Client: The target is a cupin domain-containing protein from Pseudomonadota, or possibly one domain of it: MSEPASTGSTSAPSAAASRTPGAKRAGPGEHLFELATVNHMLGGPDYSSANGSCVEGDRMIVALMRMPVGTGAEPHSHPNEQWIYLLEGACRATIAGKQLEAKAGSLLYIPADAVHAIKVTSDHDVVFFTVKDASHNLFGIKA

The starting binder is an antibody Fv: VH: EVQLQQSGPELVQPGASVKISCKTSGYTFTDSPMHWVKQSHGKSLEWIGGIKVRSDETSYKQSFKDKATLTVDKSSSTAYMELNSLTSEDSAVYYCATLAFDYWGQGTLVTVSA VL: DILLTQSPAILSVSPGERVSFSCRASQSIRQFVHWFQQRINGSPRLLIEYATIRLSGIPSRFSGSGSGTDFTLTINSVESEDIADYYCQQDKSPRQTFGSGTKLEIK

The predicted pose of the binder on its target:
């Protein structure tokens, strides 16, 4: 759309639009989200197989994502700091030139602007919960 | 340390079958699929197929669907490939590989004597 | 199946020279290309993943580049231990394929 949402509009005066196309913006009075039904979107359309749900607050972006077997995320970066908690599966993560093996229960830390990639190594999908600061939208920049 | 140790060389007659083993250690066997790769003398690497260790689900290159059978034994952390109805065209080195091809076995030479 | 064409079949260079290996895909595979080294009597060794990411323990003289259909592996100063066959591989498709390989020889 040609115009960003303005404050004071009668259609949505108290809520800002999401930074990420397709993400749910947490509005006033909204404190519980059912991620299975809130939305469904790609986590990085140009570089990643990750797909799932995304909700944005004022300062944080959270997502629950699935990466299918045999897929992953090509090398990319973003201004956001990012944490990735694996719920299911296993992967090889390359972060700032360091190769790491992660599995269910692992927590990955991705510094701002660090180039990173993910390759699913398990014989079942990776499912992860991720948090980014809101200095940028959810999508990264292909490297 | 991740290790994939394959069974030793095989010298076999045409029409026979052979079963190659790939014993693993140093990682959780059910965490990654096992792939098998053929390399004929003087030729490139050729993917045969893979097996999902947790589910036993297999996938094969079309040309190997009637040639190769992939199985696993979870209790011994060992993957197997059986090649049937051997001909001289099956003479090759066969590799197992896992963790997205980061780790490979040492190879098993199969020689089918005419 | 996605065909990977490697050229040339043989590269013959002097120690210390820069050398580049070419891999071309029959259709776009974005960055789903991986490079392997195989020394004589050895197993393949993964060098580069996703076209550009050097694996742990791989010397810094190795680098990779490319996206889409054209990919390059470069050794910026060849050493005698680099005598080997080099293969590209794609896994964009579930039916994975390898290139025909390039043999590196040292004069």
């Amino acid at each position: 759309m040609s115009e960003p949402a303005s404050t004071g509009s009668t259609s949505a005066p108290s809520a800002a639009a999401s930074r990420t196309p397709g993400a749910k913006r947490a509005g006033p009075g909204e404190h519980l989200f059912e991620l299975a039904t809130v939305n469904h979107m790609l986590g990085g359309p140009d570089y990643s197989s990750a797909n799932g749900s995304c909700v944005e607050g004022d300062r944080m972006i959270v997502a629950l994502m699935r990466m299918p077997v045999g897929t992953g995320a090509e090398p990319h970066s973003h201004p956001n700091e990012q944490w990735i908690y694996l719920l299911e599966g296993a992967c090889r993560a390359t972060i700032a030139g360091k190769q790491l093996e992660a599995k269910a229960g692992s927590l990955l830390y991705i510094p701002a602007d660090a180039v990173h990639a993910i390759k699913v190594t398990s014989d079942h999908d990776v499912v992860f919960f991720t948090v980014k600061d809101a200095s940028h939208n959810l999508f990264g920049i292909k490297a | 340390e991740v290790q994939l140790q394959q069974s030793g060389p095989e010298l076999v007659q045409p029409g026979a079958s052979v079963k190659i083993s790939c014993k693993t250690s140093g990682y959780t066997f059910t965490d990654s699929p096992m792939h098998w790769v053929k390399q004929s003398h003087g030729k490139s690497l050729e993917w045969i197929g893979g097996i999902k260790v947790r589910s036993d689900e297999t996938s094969y290159k079309q040309s190997f669907k009637d040639k190769a059978t992939l199985t696993v034994d979870k209790s011994s952390s060992t993957a197997y490939m059986e090649l049937n109805s051997l001909t001289s065209e099956d003479s090759a080195v066969y590799y197992c590989a896992t963790l997205a091809f980061d780790y490979w076995g040492q190879g098993t030479l199969v020689t089918v004597s005419a | 199946d996605i065909l990977l064409t490697q050229s040339p079949a043989i590269l013959s260079v002097s120690p210390g020279e820069r050398v580049s290996f070419s891999c071309r895909a029959s259709q776009s595979i974005r960055q789903f290309v991986h490079w392997f080294q195989q020394r004589i009597n050895g197993s393949p060794r993964l060098l580069i993943e996703y076209a550009t990411i050097r694996l742990s323990g791989i010397p810094s003289r190795f680098s990779g580049s490319g996206s889409g259909t054209d990919f390059t592996l470069t050794i910026n100063s060849v050493e005698s231990e680099d005598i080997a066959d080099y293969y590209c591989q794609q896994d964009k498709s579930p039916r994975q394929t390898f290139g025909s390989g390039t043999k590196l020889e040292i004069k």

Where is the site?

Consultant: It spans strands and loops, including target E74, R92, K119 and D123. Every structure and outcome here is a computed prediction, not a measurement. Numbering is sequential along each chain. Binder residues are marked heavy or light, and all others belong to the target.

Client: What does heavy S32→Q do in CDR-H1?

Consultant: The starting design has no reliable placement, so the serine's contacts are unknown. The substitution is predicted to be damaging. The mutant cannot be placed either, leaving the cause unclear.

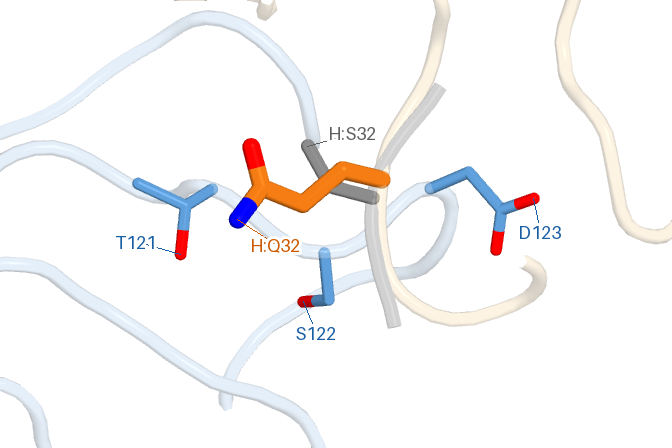
Heavy S32→Q, with the old side chain gray, the new one orange, and target T121, S122 and D123 blue. Here and below, any dashes link polar atoms that lie close in one sampled model; the discussion ignores those that don't recur across predictions.

Client: And light R30→L, in CDR-L1?

Consultant: The arginine's partners are likewise unknown. Leucine is also predicted to be damaging, with no dependable interface to explain why. The starting sequence remains the working design.

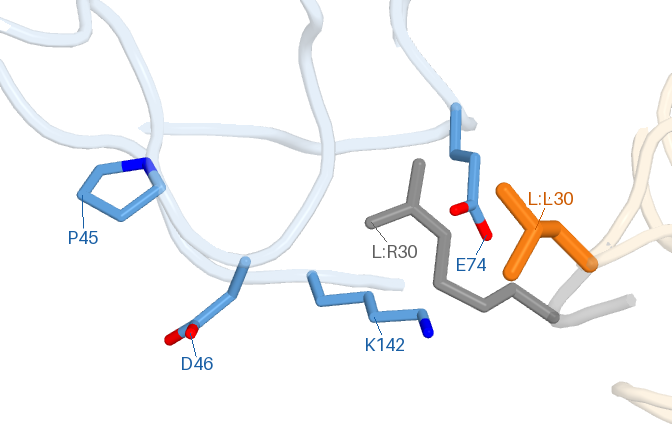
Light R30→L with target P45, D46, E74 and K142.

Client: What about heavy F29→I, in CDR-H1?

Consultant: No contacts can be assigned to the phenylalanine. Isoleucine is predicted to be advantageous and enters the working design. The complex now has a credible arrangement, although isoleucine makes no consistent target contact. It may act indirectly, by shaping the loop.

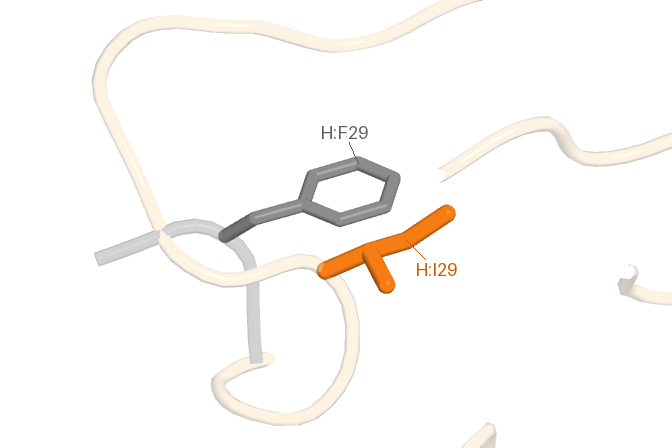
Heavy F29→I, with no target residue close enough to draw.

Client: Suppose light R30→Y comes with light D91→E.

Consultant: The arginine forms a salt bridge with E74, hydrogen-bonds to the P45 backbone and lies near positive K142. The aspartate, in CDR-L3, pairs with K119. This mutant is predicted to be severely damaging and has no reliable placement. Losing one charge and displacing another may both matter.

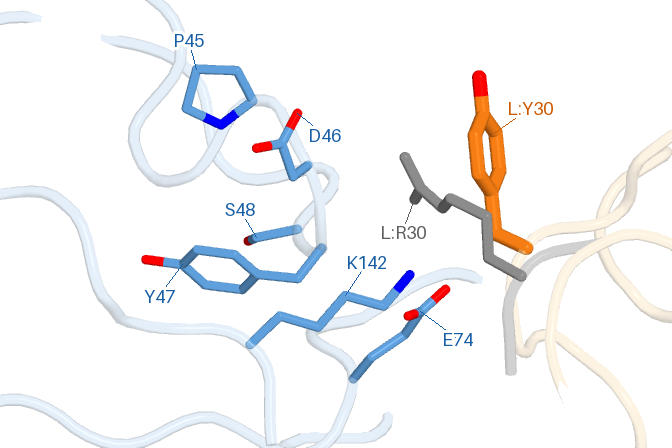
Light R30→Y with target residues including P45, E74 and K142.

Client: How does light R54→L fare, in CDR-L2?

Consultant: The arginine only grazes Q99. Leucine is predicted to be tolerated, making little difference, and is not kept. It has no lasting contact, suggesting a peripheral position.

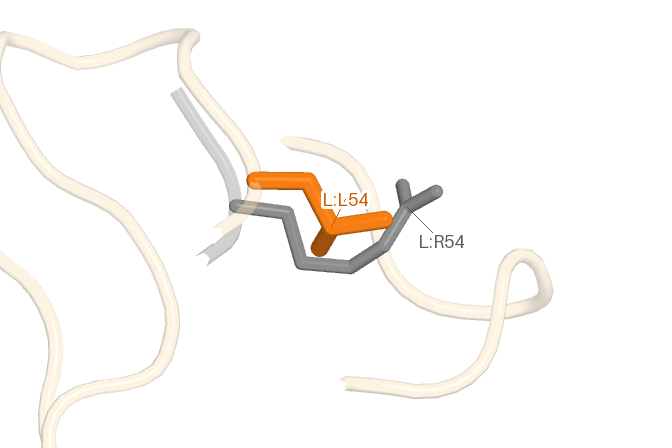
Light R54→L, with no target residue near enough to show.

Client: And heavy L99→R, in CDR-H3?

Consultant: The leucine brushes R92 and T121. Arginine is predicted to be advantageous and is carried forward. Its backbone hydrogen-bonds to R92, and its side chain forms a salt bridge with E101. These gains probably outweigh heavy D102 now approaching the similarly negative E101.

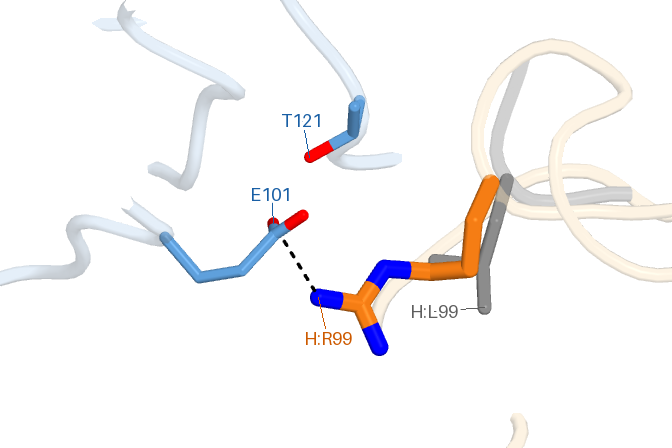
Heavy L99→R with target E101 and T121.

Client: What if heavy R99→N accompanies light Q31→M?

Consultant: The arginine holds those links to R92 and E101. The CDR-L1 glutamine rests against E74 and K142, its backbone hydrogen-bonding to E74. Together the substitutions are predicted to be very damaging. No convincing complex emerges; losing the salt bridge could contribute, but neither change is isolated.

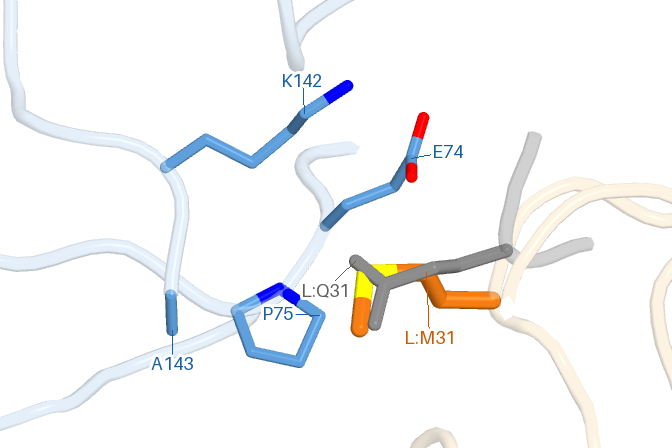
Light Q31→M with target E74, P75, K142 and A143.

Client: What happens with heavy P33→H?

Consultant: This CDR-H1 proline sits against S122 and D123. Histidine is predicted to be strongly damaging, and the binder's position becomes uncertain. Proline's compact, rigid ring may suit this target loop.

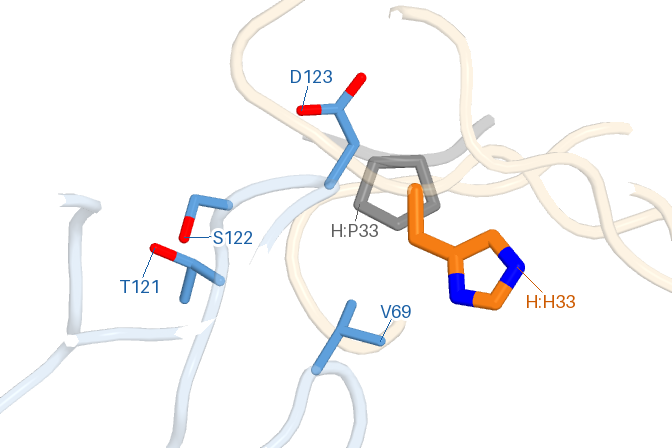
Heavy P33→H with target V69, T121, S122 and D123.

Client: How about light Y50→K with light D91→R?

Consultant: The CDR-L2 tyrosine lies across A73 to P75 and A117 to K119, hydrogen-bonding to the I118 backbone. The aspartate pairs with K119. The combination is predicted to be severely damaging. It yields no trustworthy arrangement, plausibly because it removes an aromatic surface and puts positive charges beside K119.

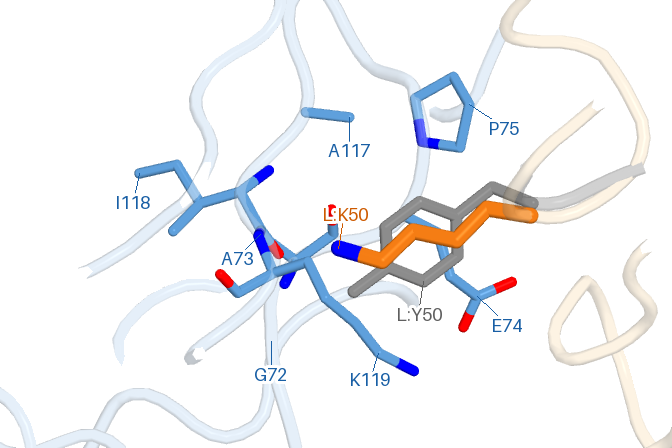
Light Y50→K laid onto the earlier design's pose, with target G72 to P75 and A117 to K119.

Client: And light T52→I with light L55→I, both in CDR-L2?

Consultant: The threonine skims P75, while the leucine rests on Q99. The pair is predicted to be tolerated, with essentially no change, and is not adopted. Contact grows at P75 and fades at Q99, perhaps cancelling out.

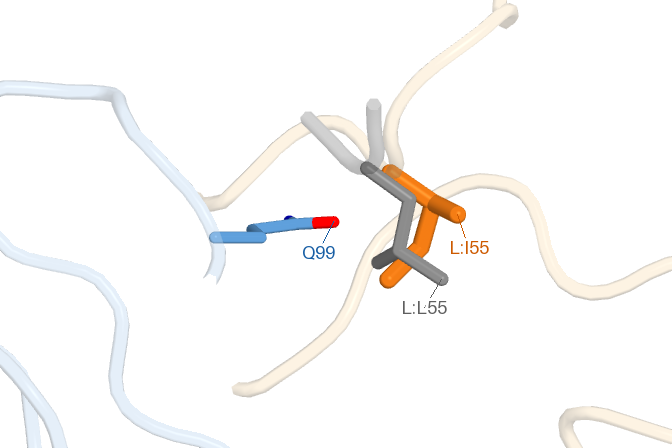
Light L55→I with target Q99.

Client: What follows from heavy R99→H plus heavy A100→G?

Consultant: The arginine engages R92 and E101, and the neighboring alanine touches K119. Replacing both is predicted to be highly damaging, leaving no dependable placement. Mostly neutral histidine probably forfeits the salt bridge, while glycine removes a methyl group and may loosen CDR-H3.

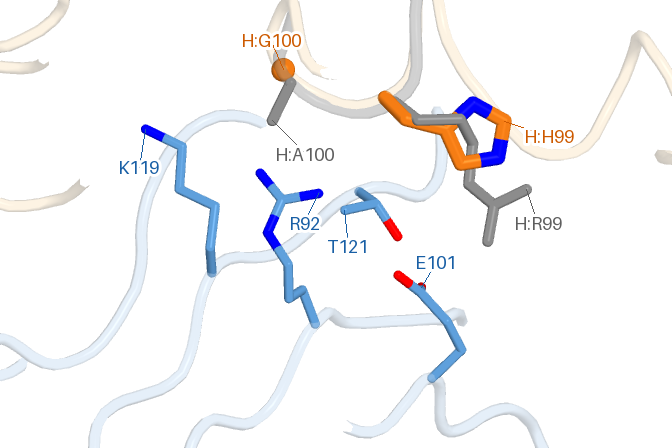
Heavy R99→H and heavy A100→G laid onto the earlier design's pose, with target R92, E101, K119 and T121.

Client: What about heavy P33→Q?

Consultant: The proline, again, contacts S122 and D123. Glutamine is predicted to be damaging. It keeps only the D123 contact, and heavy R99 loses its hydrogen bond to R92. As with histidine, a larger, more flexible residue may disturb how the heavy chain sits.

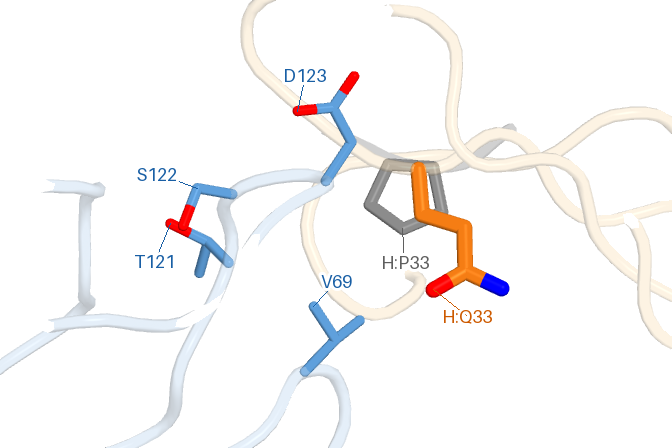
Heavy P33→Q with target V69, T121, S122 and D123.

Client: And light L55→M?

Consultant: The leucine leans on Q99. Methionine is predicted to be advantageous and joins the working design. It touches both Q99 and R92, so its unbranched chain probably offers reach that leucine and isoleucine lack.

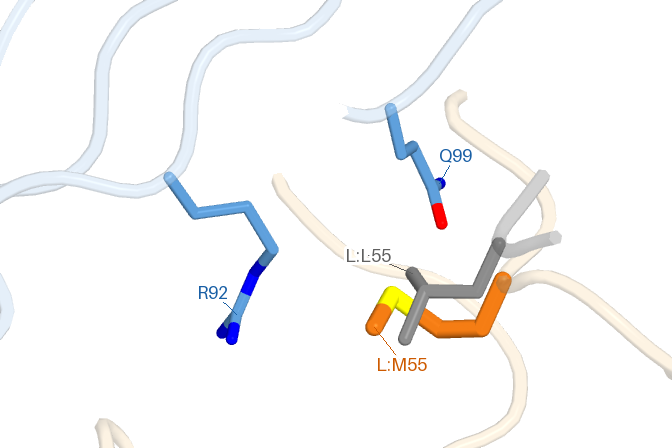
Light L55→M with target R92 and Q99.

Client: How does heavy K52→L fare with light F32→N?

Consultant: The CDR-H2 lysine contacts V69, and the CDR-L1 phenylalanine lies against E74. This mutant is predicted to be highly advantageous and becomes the working design. Leucine only grazes V69 and D123, while asparagine hydrogen-bonds to E74. Light R30 now touches D46 and hydrogen-bonds to its backbone. Light Y50 shifts its hydrogen bond from the I118 backbone to that of G72 and leaves A117, and light Q31 leaves K142. An amide plausibly suits charged E74 better than a nonpolar ring, but the credit belongs to the pair.

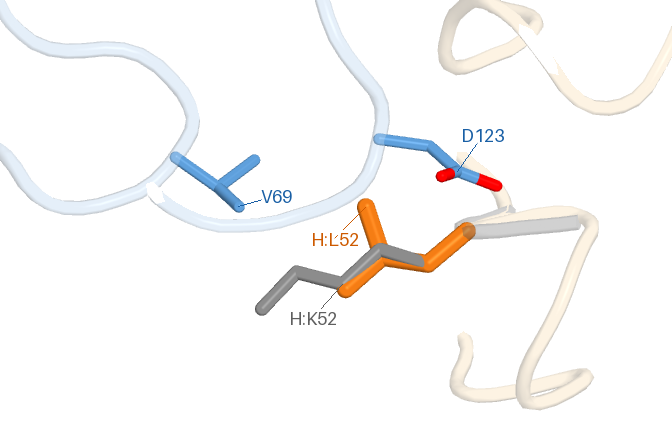
Heavy K52→L with target V69 and D123.

Client: What does light Y50→R do?

Consultant: Besides bonding to G72, the tyrosine covers A73 to P75 and K119. Arginine is predicted to be severely damaging. Its positive charge sits near K119, while light R30 loses D46 and light Q31 loses its hydrogen bond to E74. Repulsion and lost ring packing probably unsettle the neighboring loop.

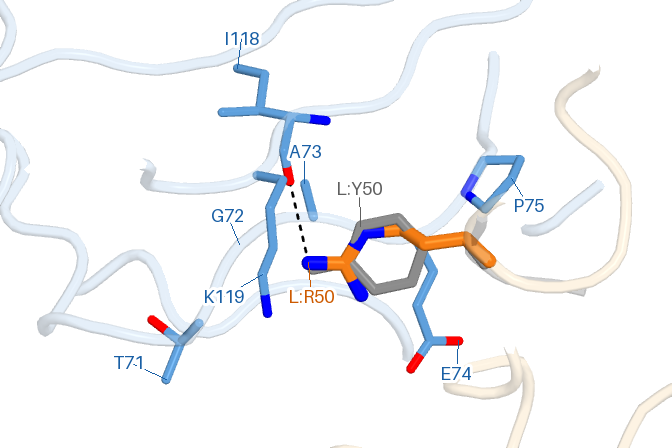
Light Y50→R with target T71 to P75, I118 and K119.

Client: And heavy A100→V with light N32→D?

Consultant: The alanine touches K119, and the asparagine hydrogen-bonds to E74. These substitutions are predicted to be damaging. Valine reaches T121 as well as K119, and light R30 and light Y50 gain hydrogen bonds to the P45 and I118 backbones, respectively. However, aspartate replaces the bond to E74 with a like charge, which may outweigh those gains.

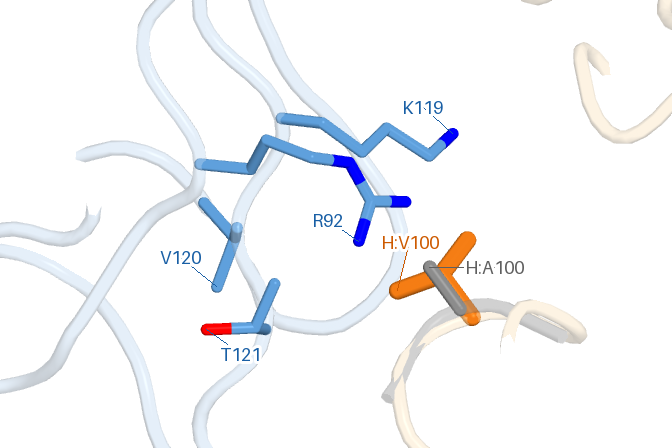
Heavy A100→V with target R92, K119, V120 and T121.

Client: Which design is best overall?

Consultant: The one carrying heavy F29→I, heavy K52→L, heavy L99→R, light F32→N and light L55→M, a set predicted to be highly advantageous over the start: VH: EVQLQQSGPELVQPGASVKISCKTSGYTITDSPMHWVKQSHGKSLEWIGGILVRSDETSYKQSFKDKATLTVDKSSSTAYMELNSLTSEDSAVYYCATRAFDYWGQGTLVTVSA VL: DILLTQSPAILSVSPGERVSFSCRASQSIRQNVHWFQQRINGSPRLLIEYATIRMSGIPSRFSGSGSGTDFTLTINSVESEDIADYYCQQDKSPRQTFGSGTKLEIK

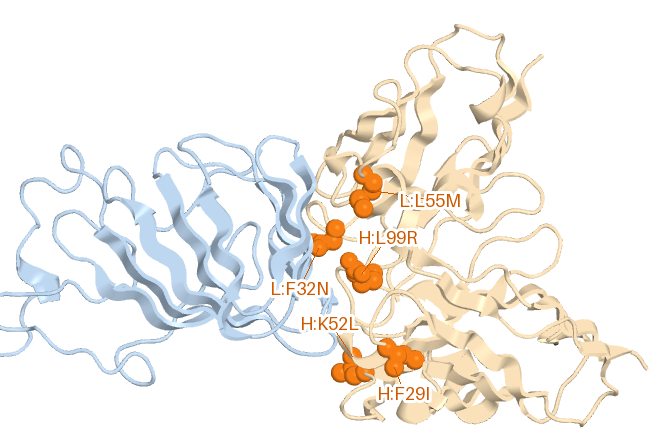
The final complex, with the target pale blue, the binder pale orange and changed side chains as orange spheres.

Client: What does this target want from a binder?

Consultant: The predictions favor complementary charges around an aromatic contact. At E74, they favor positive light R30 and a neutral hydrogen-bond donor at light N32, supported by the light Q31 backbone. At K119, they favor acidic light D91, small heavy A100 and the ring of light Y50. R92 takes salt bridges from heavy D102 and light E49, packing from flexible light M55, and a backbone hydrogen bond from heavy R99. Arginine is favored there, although its E101 salt bridge is absent from the final model. Compact heavy P33 fits the T121 to H124 loop, alongside hydrogen bonds from heavy S32, heavy V53 and heavy R54.

The predictions argue against negative charge beside E74, positive charge beside K119, losing the light Y50 ring, and bulkier replacements for heavy P33. Preferences drawn from paired substitutions remain less certain.